A greasy protein surface built largely from loops poses a double problem for a binder. Nonpolar side chains must be covered closely, while any backbone groups buried with them must find partners to replace water. The target here was azurin, a bacterial copper protein, whose site combined methionines and phenylalanines on loops with a few helical residues.

Target sequence: MFNQQRKSIQRIIASSLLSGAITLLPQFALAADGCDIVIEATDAMTFSSKEIAVKKSCKAFNITLKHVGKLGKNIMGHNLVIAKEADQKAVLEDGSKAGTANEYLKPNDTRVVAYTKLIGGGEQAATQLTLAKLDTKANYVFFCSFPGHAFMMKGVVKFI

Starting binder, a 63-residue minibinder: LRKVNLKGMTREELIEDFIEYLLEAQSYVFKYEDELSNEDLDKIAKRVIKTAVKYLKEIKRLQ

A model of the two together, with the target as the first chain:
Amino acid sequence: MFNQQRKSIQRIIASSLLSGAITLLPQFALAADGCDIVIEATDAMTFSSKEIAVKKSCKAFNITLKHVGKLGKNIMGHNLVIAKEADQKAVLEDGSKAGTANEYLKPNDTRVVAYTKLIGGGEQAATQLTLAKLDTKANYVFFCSFPGHAFMMKGVVKFI
Amino acid sequence: LRKVNLKGMTREELIEDFIEYLLEAQSYVFKYEDELSNEDLDKIAKRVIKTAVKYLKEIKRLQ
Repeated sequence: MFNQQRKSIQRIIASSLLSGAITLLPQFALAADGCDIVIEATDAMTFSSKEIAVKKSCKAFNITLKHVGKLGKNIMGHNLVIAKEADQKAVLEDGSKAGTANEYLKPNDTRVVAYTKLIGGGEQAATQLTLAKLDTKANYVFFCSFPGHAFMMKGVVKFI
Repeated sequence: LRKVNLKGMTREELIEDFIEYLLEAQSYVFKYEDELSNEDLDKIAKRVIKTAVKYLKEIKRLQ
């Protein structure tokens, strides 16, 4: 176990010659608090879950998307996008218009409360959902915004 | 949903047509979402996956 820290990075990332003080970052040692999930995405246009259960006690909720397929981003690209259910269709429409150059999301879309970059097979990406910015009484969904994927690649966000 | 004809397409044309087919399926589902049962949605998804396999096999063949 070793967590070297933003401070070490700010000074010198590659400077192994200066073995400085150990500044451990065990911040992910709190993964047992249940504020993390791994979602897998496939070459069959599926997510590994139809639900993300978020404890209301989480200040931030970490989501890792893993593309467990083999197909490239241009054919079978996946992201994970979170928005209100009522906004999903508009986010998808604007994402398709934004095109591949914007990874199928409108730049600075304020309806999107969290998103990963678009990934291909064998890749992974992460995002963080910040609960203070949400209306936990609203209906939130997660989906893939790659053209045509969302009707199969979607699920609900529940606050527990 | 349309029946696909993959004959004579380049690899790039197949990729574009595949994406367009997926968009057509999504648009159909969204347009009729209040009328489609869970059984209907399952049938659509199975047909889309079966069709996707056809596209992906041909795309791989032309690598």

All structures were models, and all effects on binding were predicted from them rather than measured. The binder met the target through residues on its first and second helices. Each candidate was made from the running best, initially this starting design, and compared with it.

## Candidate 1: Q26L/A52V

Computed against the running best, Q26L/A52V was strongly negative for binding. In the binder's first helix, Q26 had rested against target G148 and F151 and hydrogen-bonded to the backbone of A150 and F151. A52, in the second helix, had only grazed target M45. The variant could not be placed with confidence. Leucine cannot make glutamine's side-chain hydrogen bonds, but the pair left the blame unassigned.

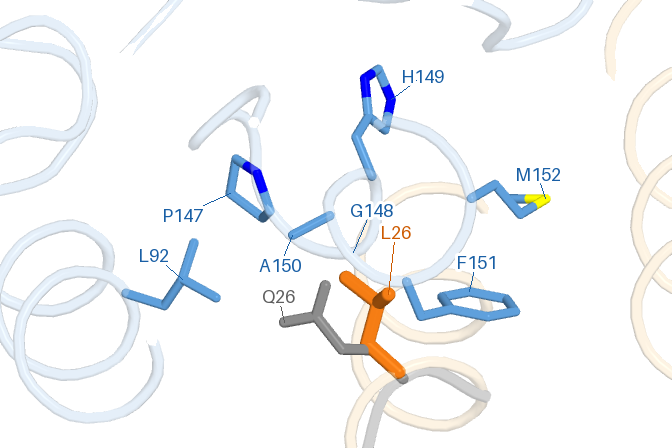
Q26L laid onto the earlier pose near target G148, A150 and F151, with the old side chain gray, the new one orange and target residues blue. In every panel, a dashed line is a polar contact in that particular model; the text follows the consensus of the predictions, so the two can differ.

## Candidate 2: I15N/I19M

The predicted binding call for I15N/I19M was a loss. In the first helix, I15 had touched target I75, and I19 had covered target F146 and P147. The polar N15 found no steady partner, while M19 reached target Y104 and F146. The pose shifted, drawing binder L22 away from target M45 and G148. The isoleucines may have helped hold the helix in register.

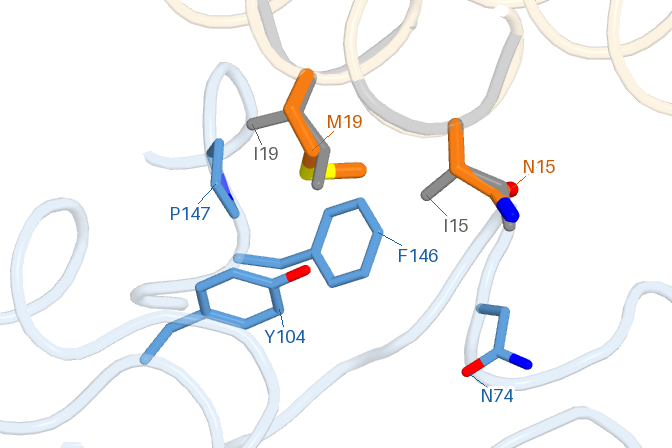
I19M and I15N, with the old binder laid onto the new pose, near target N74, Y104, F146 and P147.

## Candidate 3: F18Y/F30V

For the binder carrying F18Y/F30V, predicted association was strongly disfavored relative to the running best. Both edits lay in the first helix. F18 had contacted target I75 and M76; tyrosine kept I75 and hydrogen-bonded to its backbone, but gave up M76. F30 had spanned target K89, L92 and F151, whereas valine reached only K89. Binder Q26 also rearranged its hydrogen bonds, and the new polar contacts evidently did not offset the losses.

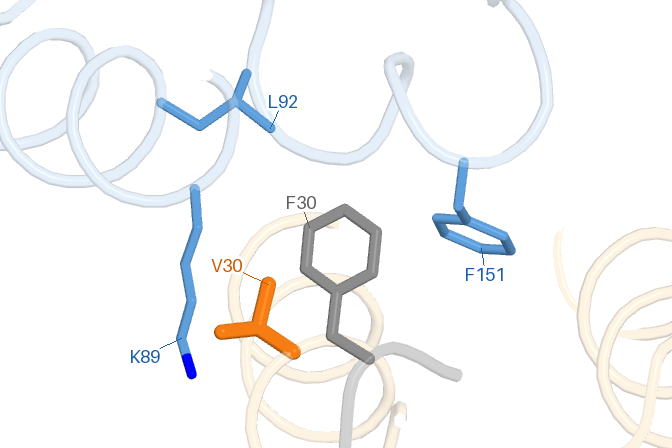
F30V beside target K89, L92 and F151.

## Candidate 4: A25D/I49Y

With A25D/I49Y, predicted binding weakened sharply. The small A25 of the first helix had sat against target F151, but aspartate made no lasting contact. In the second helix, I49 had brushed target A44, M45 and M152, and tyrosine settled against A44 as the pose shifted. A carboxylate is costly to bury beside a nonpolar ring, though the bulky tyrosine could equally have been responsible.

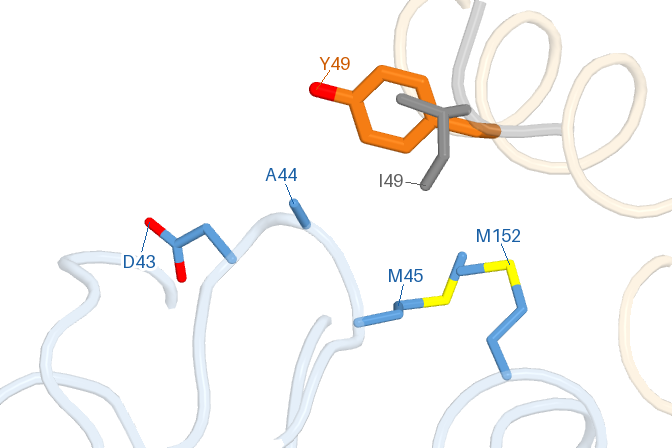
I49Y beside target D43, A44, M45 and M152.

## Candidate 5: V48W

The computed effect of V48W on binding was strongly negative. From the binder's second helix, valine had fitted against target F151 and M152. Tryptophan touched G148 and F151 instead, and binder F18, I19 and L22 lost their respective contacts with target M76, P147 and M45. New contacts formed elsewhere, but the indole seemed too large to fit without disturbing the first helix.

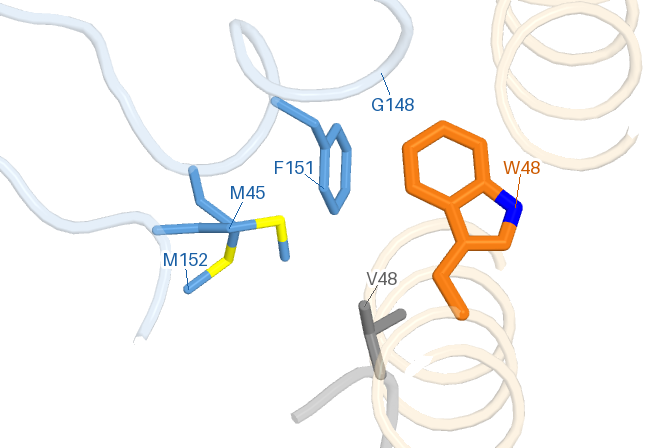
V48W among target M45, G148, F151 and M152.

## Candidate 6: L22E/L23A

For L22E/L23A, the predicted call against the target was a loss. These neighboring leucines of the first helix had covered target M45 and G148, and P147 and G148, respectively. Both replacements made only glancing contact, and binder V48 lost target F151 as binder I44 gained it. Introducing a charge and shortening a side chain probably left this nonpolar stretch poorly covered.

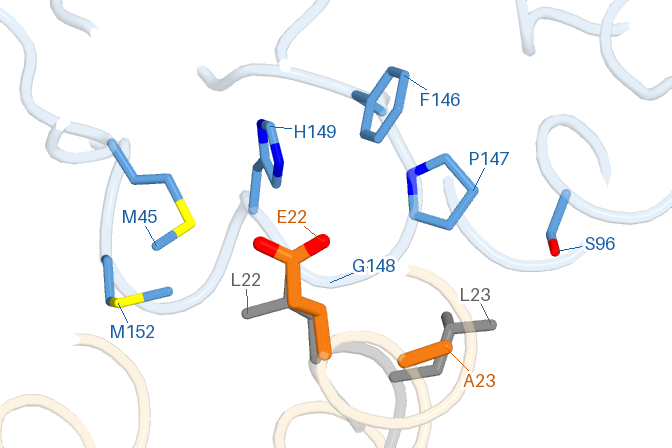
L22E and L23A near target M45, F146, P147, G148 and H149.

## Candidate 7: Q26S

With Q26S, modelled association was heavily disfavored relative to the running best. No reliable pose emerged to replace the one in which binder Q26 bonded to the backbone of target A150 and F151. Serine can form hydrogen bonds but is much shorter than glutamine, which suggested that polarity without reach was insufficient.

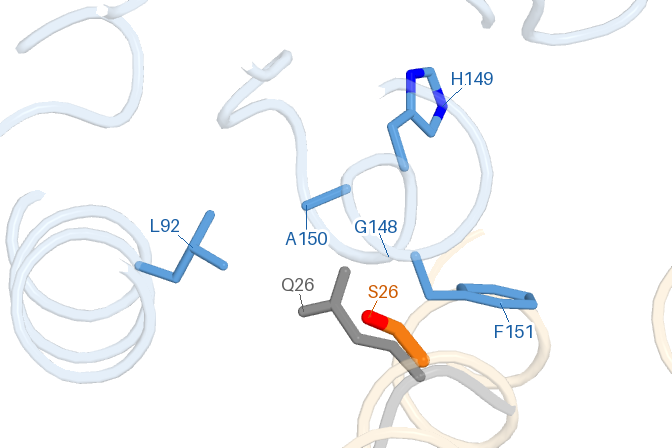
Q26S laid onto the earlier pose near target G148, A150 and F151.

## Candidate 8: R11V/F18L

The edits R11V/F18L left predicted binding essentially unchanged. Early in the first helix, R11 had barely reached target I75, while F18 had lain against I75 and M76. Neither replacement held a steady contact, and binder Q26 lost its bond to the target F151 backbone. The contacts did not explain why this cost so little, and the edits were not carried forward.

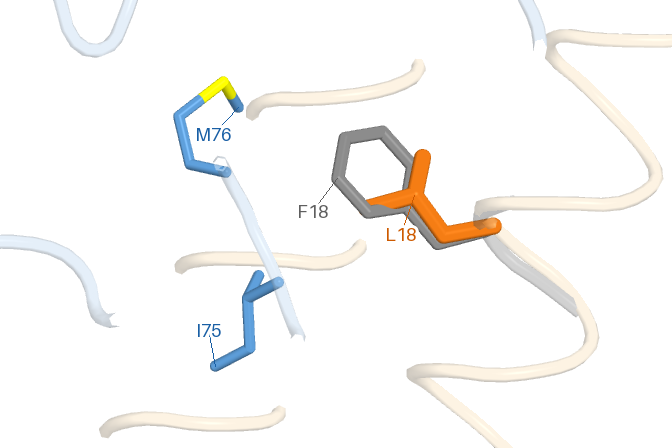
F18L beside target I75 and M76.

## Candidate 9: I19F/F30N

Computed against the running best, I19F/F30N was about flat for binding, and it was not kept. Binder position 19 left target F146 and P147 for D43 and A44, while N30 retained none of phenylalanine's contacts with target K89, L92 and F151. Because the binder adopted a different pose, the tie said little about whether the original arrangement could spare either residue.

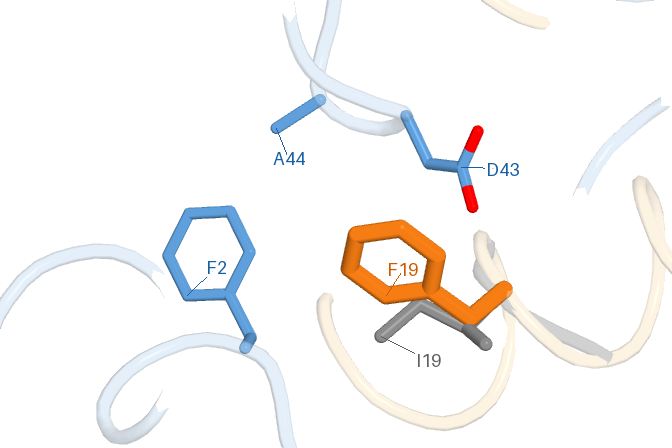
I19F, with the old binder laid onto the new pose, near target F2, D43 and A44.

## Candidate 10: F30A/L56A

The predicted call for F30A/L56A was a large loss. Binder F30 had covered target K89, L92 and F151, while L56, in the second helix, had met target L71. With both cut back to methyl groups, the model gave no dependable pose. Removing nonpolar surface from both helices was a plausible cause, although neither edit was isolated.

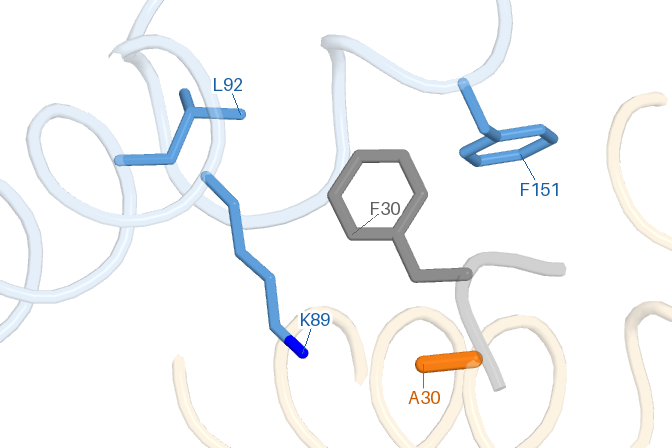
F30A beside target K89, L92 and F151.

## Candidate 11: L22F

For the binder carrying L22F, predicted association was less favorable than for the running best. Phenylalanine touched target M45 and G148 just as leucine had, so the contacts alone did not account for the decline. One possibility was that a broad, rigid ring fitted poorly so close to the target's backbone.

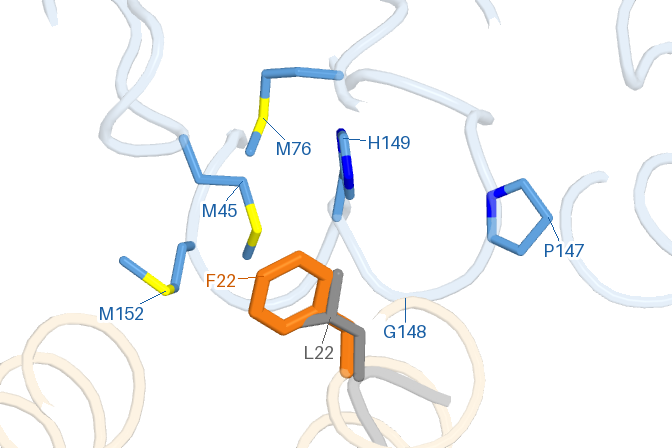
L22F near target M45, P147, G148 and M152.

## Candidate 12: Q26L

On its own, Q26L weakened predicted binding greatly and again left the pose uncertain. A52V had therefore not been needed for the decline in the first candidate. Leucine offered bulk without polarity, and serine polarity without length. Binder position 26 apparently needed both, to lie along target G148 and F151 while bonding to the loop's backbone.

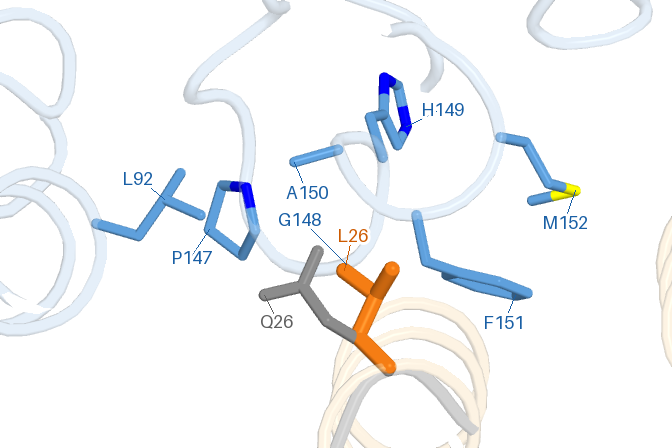
Q26L laid onto the earlier pose near target G148, A150, F151 and M152.

## Candidate 13: L22T

The computed effect of L22T on binding was roughly neutral. Threonine preserved leucine's contacts with target M45 and G148, and binder I44, I49 and L56 picked up target F151, A44 and I75, respectively. A smaller branched side chain thus seemed adequate here, but with no advantage shown, leucine stayed.

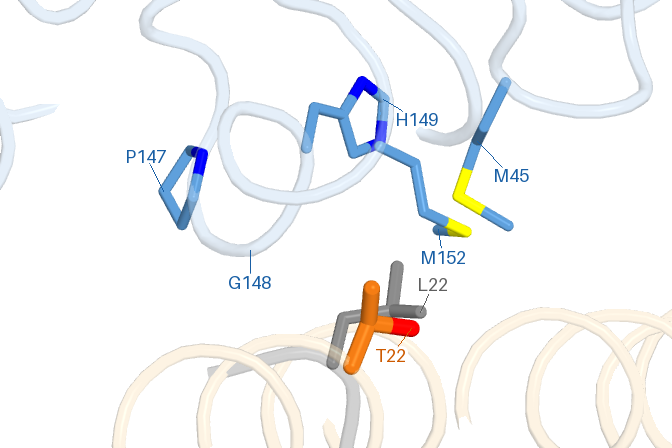
L22T near target M45, G148 and M152.

## Candidate 14: I49V

The predicted binding call for I49V was no appreciable change. Isoleucine in the binder's second helix had only skimmed target A44, M45 and M152; valine skimmed A44 and M152. Removing a carbon from so loose a contact probably sacrificed little. The starting design remained the running best.

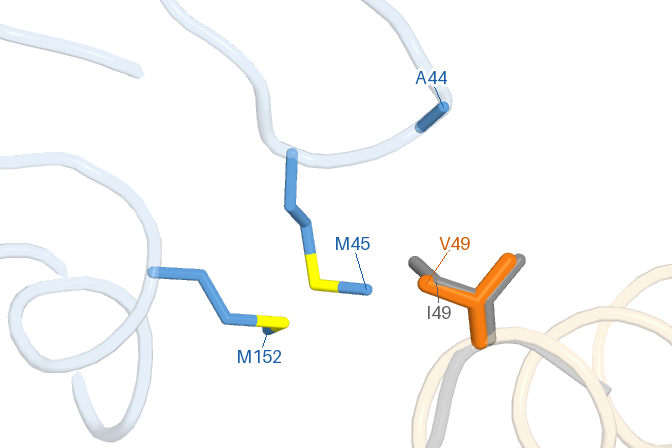
I49V beside target A44, M45 and M152.

## Candidate 15: L22S/A25Y

For the binder carrying L22S/A25Y, modelled association was far less favorable. Serine exchanged leucine's contacts with target M45 and G148 for P147. Tyrosine kept alanine's contact with target F151 and extended to G148, which binder Q26 no longer lay against. The large ring may have crowded the glutamine, although the loss of leucine's nonpolar surface could also have mattered.

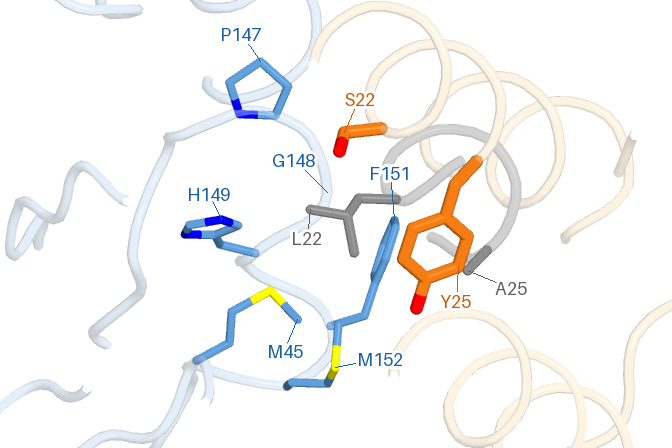
L22S and A25Y near target M45, P147, G148 and F151.

## Candidate 16: L23Q/E33D

With L23Q/E33D, predicted binding improved, and this candidate became the running best. In the first helix, L23 had touched target P147 and G148; glutamine kept P147 and added a hydrogen bond to target S96. Farther along, D33 preserved the salt bridge that E33 had made with target K89. The new hydrogen bond was an attractive explanation, but the shorter acid might also have contributed, and both edits were carried forward.

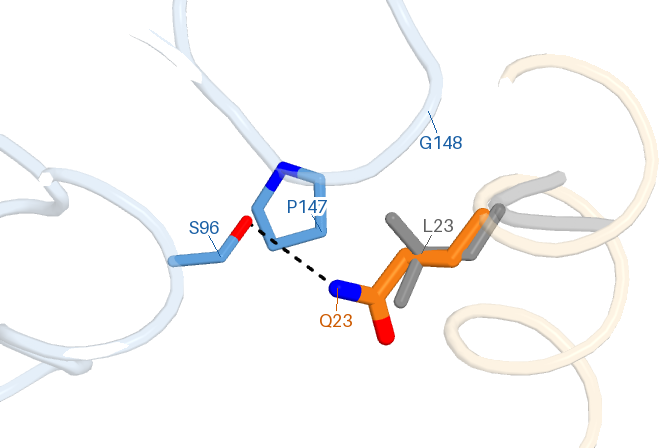
L23Q beside target S96, P147 and G148.

## Candidate 17: I49F

Computed against the new running best, I49F was strongly negative for binding. In that design, binder I49 rested against target M152. Phenylalanine contacted target A44 instead, and the salt bridge between binder D33 and target K89 disappeared. The rigid ring may have unsettled the interface well beyond its own position.

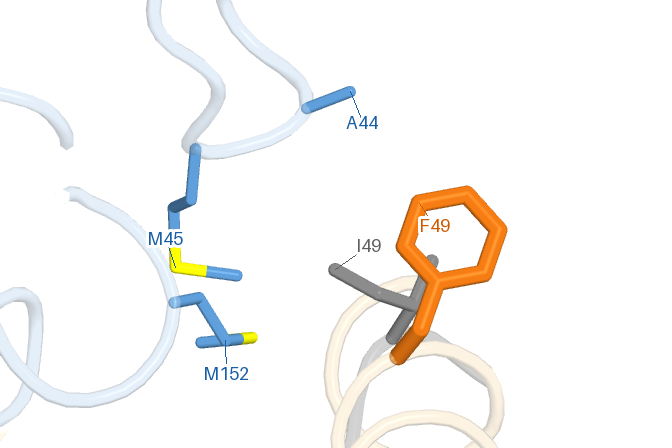
I49F beside target A44, M45 and M152.

## Candidate 18: I49R

The predicted call for I49R was a gain, and the edit was kept. Arginine retained isoleucine's contact with target M152 and added hydrogen bonds to the backbone of target A44 and M45. Its flexible carbon chain could lie along the methionine while its guanidinium group reached the loop, a combination unavailable to valine or phenylalanine.

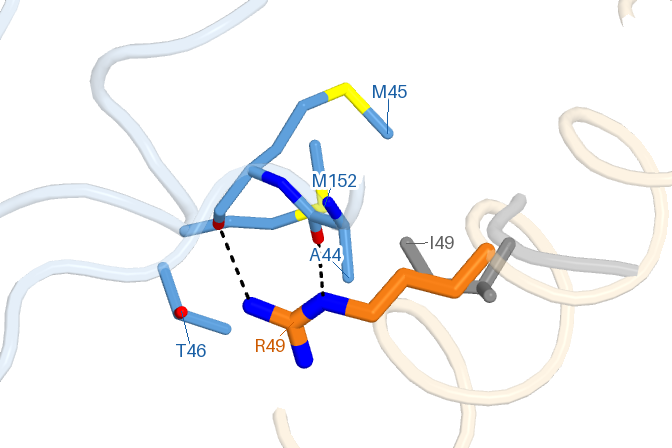
I49R beside target A44, M45, T46 and M152.

## What the site asked of a binder

The best design overall carried L23Q/E33D/I49R. Its predicted binding was far better than that of the start, and its interface was modelled with confidence.

Final sequence: LRKVNLKGMTREELIEDFIEYLQEAQSYVFKYDDELSNEDLDKIAKRVRKTAVKYLKEIKRLQ

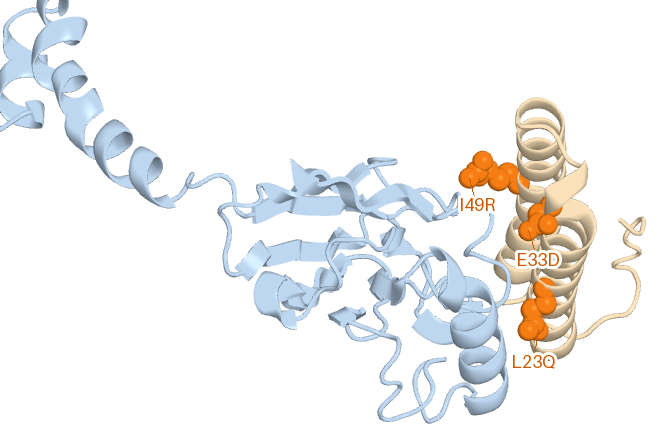
The final complex, with the target pale blue, the binder pale orange and the side chains that differ from the start as orange spheres.

The predictions favored a close nonpolar fit combined with long polar side chains that reached the target's backbone. The clearest requirement was binder Q26, bonded to target A150 and F151. Binder R49 served target A44 and M45 in a similar way. Q23 near target S96 and D33 opposite target K89 were favored as a pair.

Around these, the models favored compact side chains: binder L22, or threonine, against target M45 and G148, and binder V48 against target F151 and M152. Binder A25, V29, I44 and A45 completed the cover of those last two residues. Paired edits gave weaker support for keeping binder I15, I19, A25, F30 and L56, while F18 appeared replaceable by leucine, at least alongside R11V.

The changes to avoid, by these predictions, were shortening Q26 or removing its amide, placing aromatic rings at binder positions 22, 48 or 49, and, less certainly, introducing acids at 22 or 25.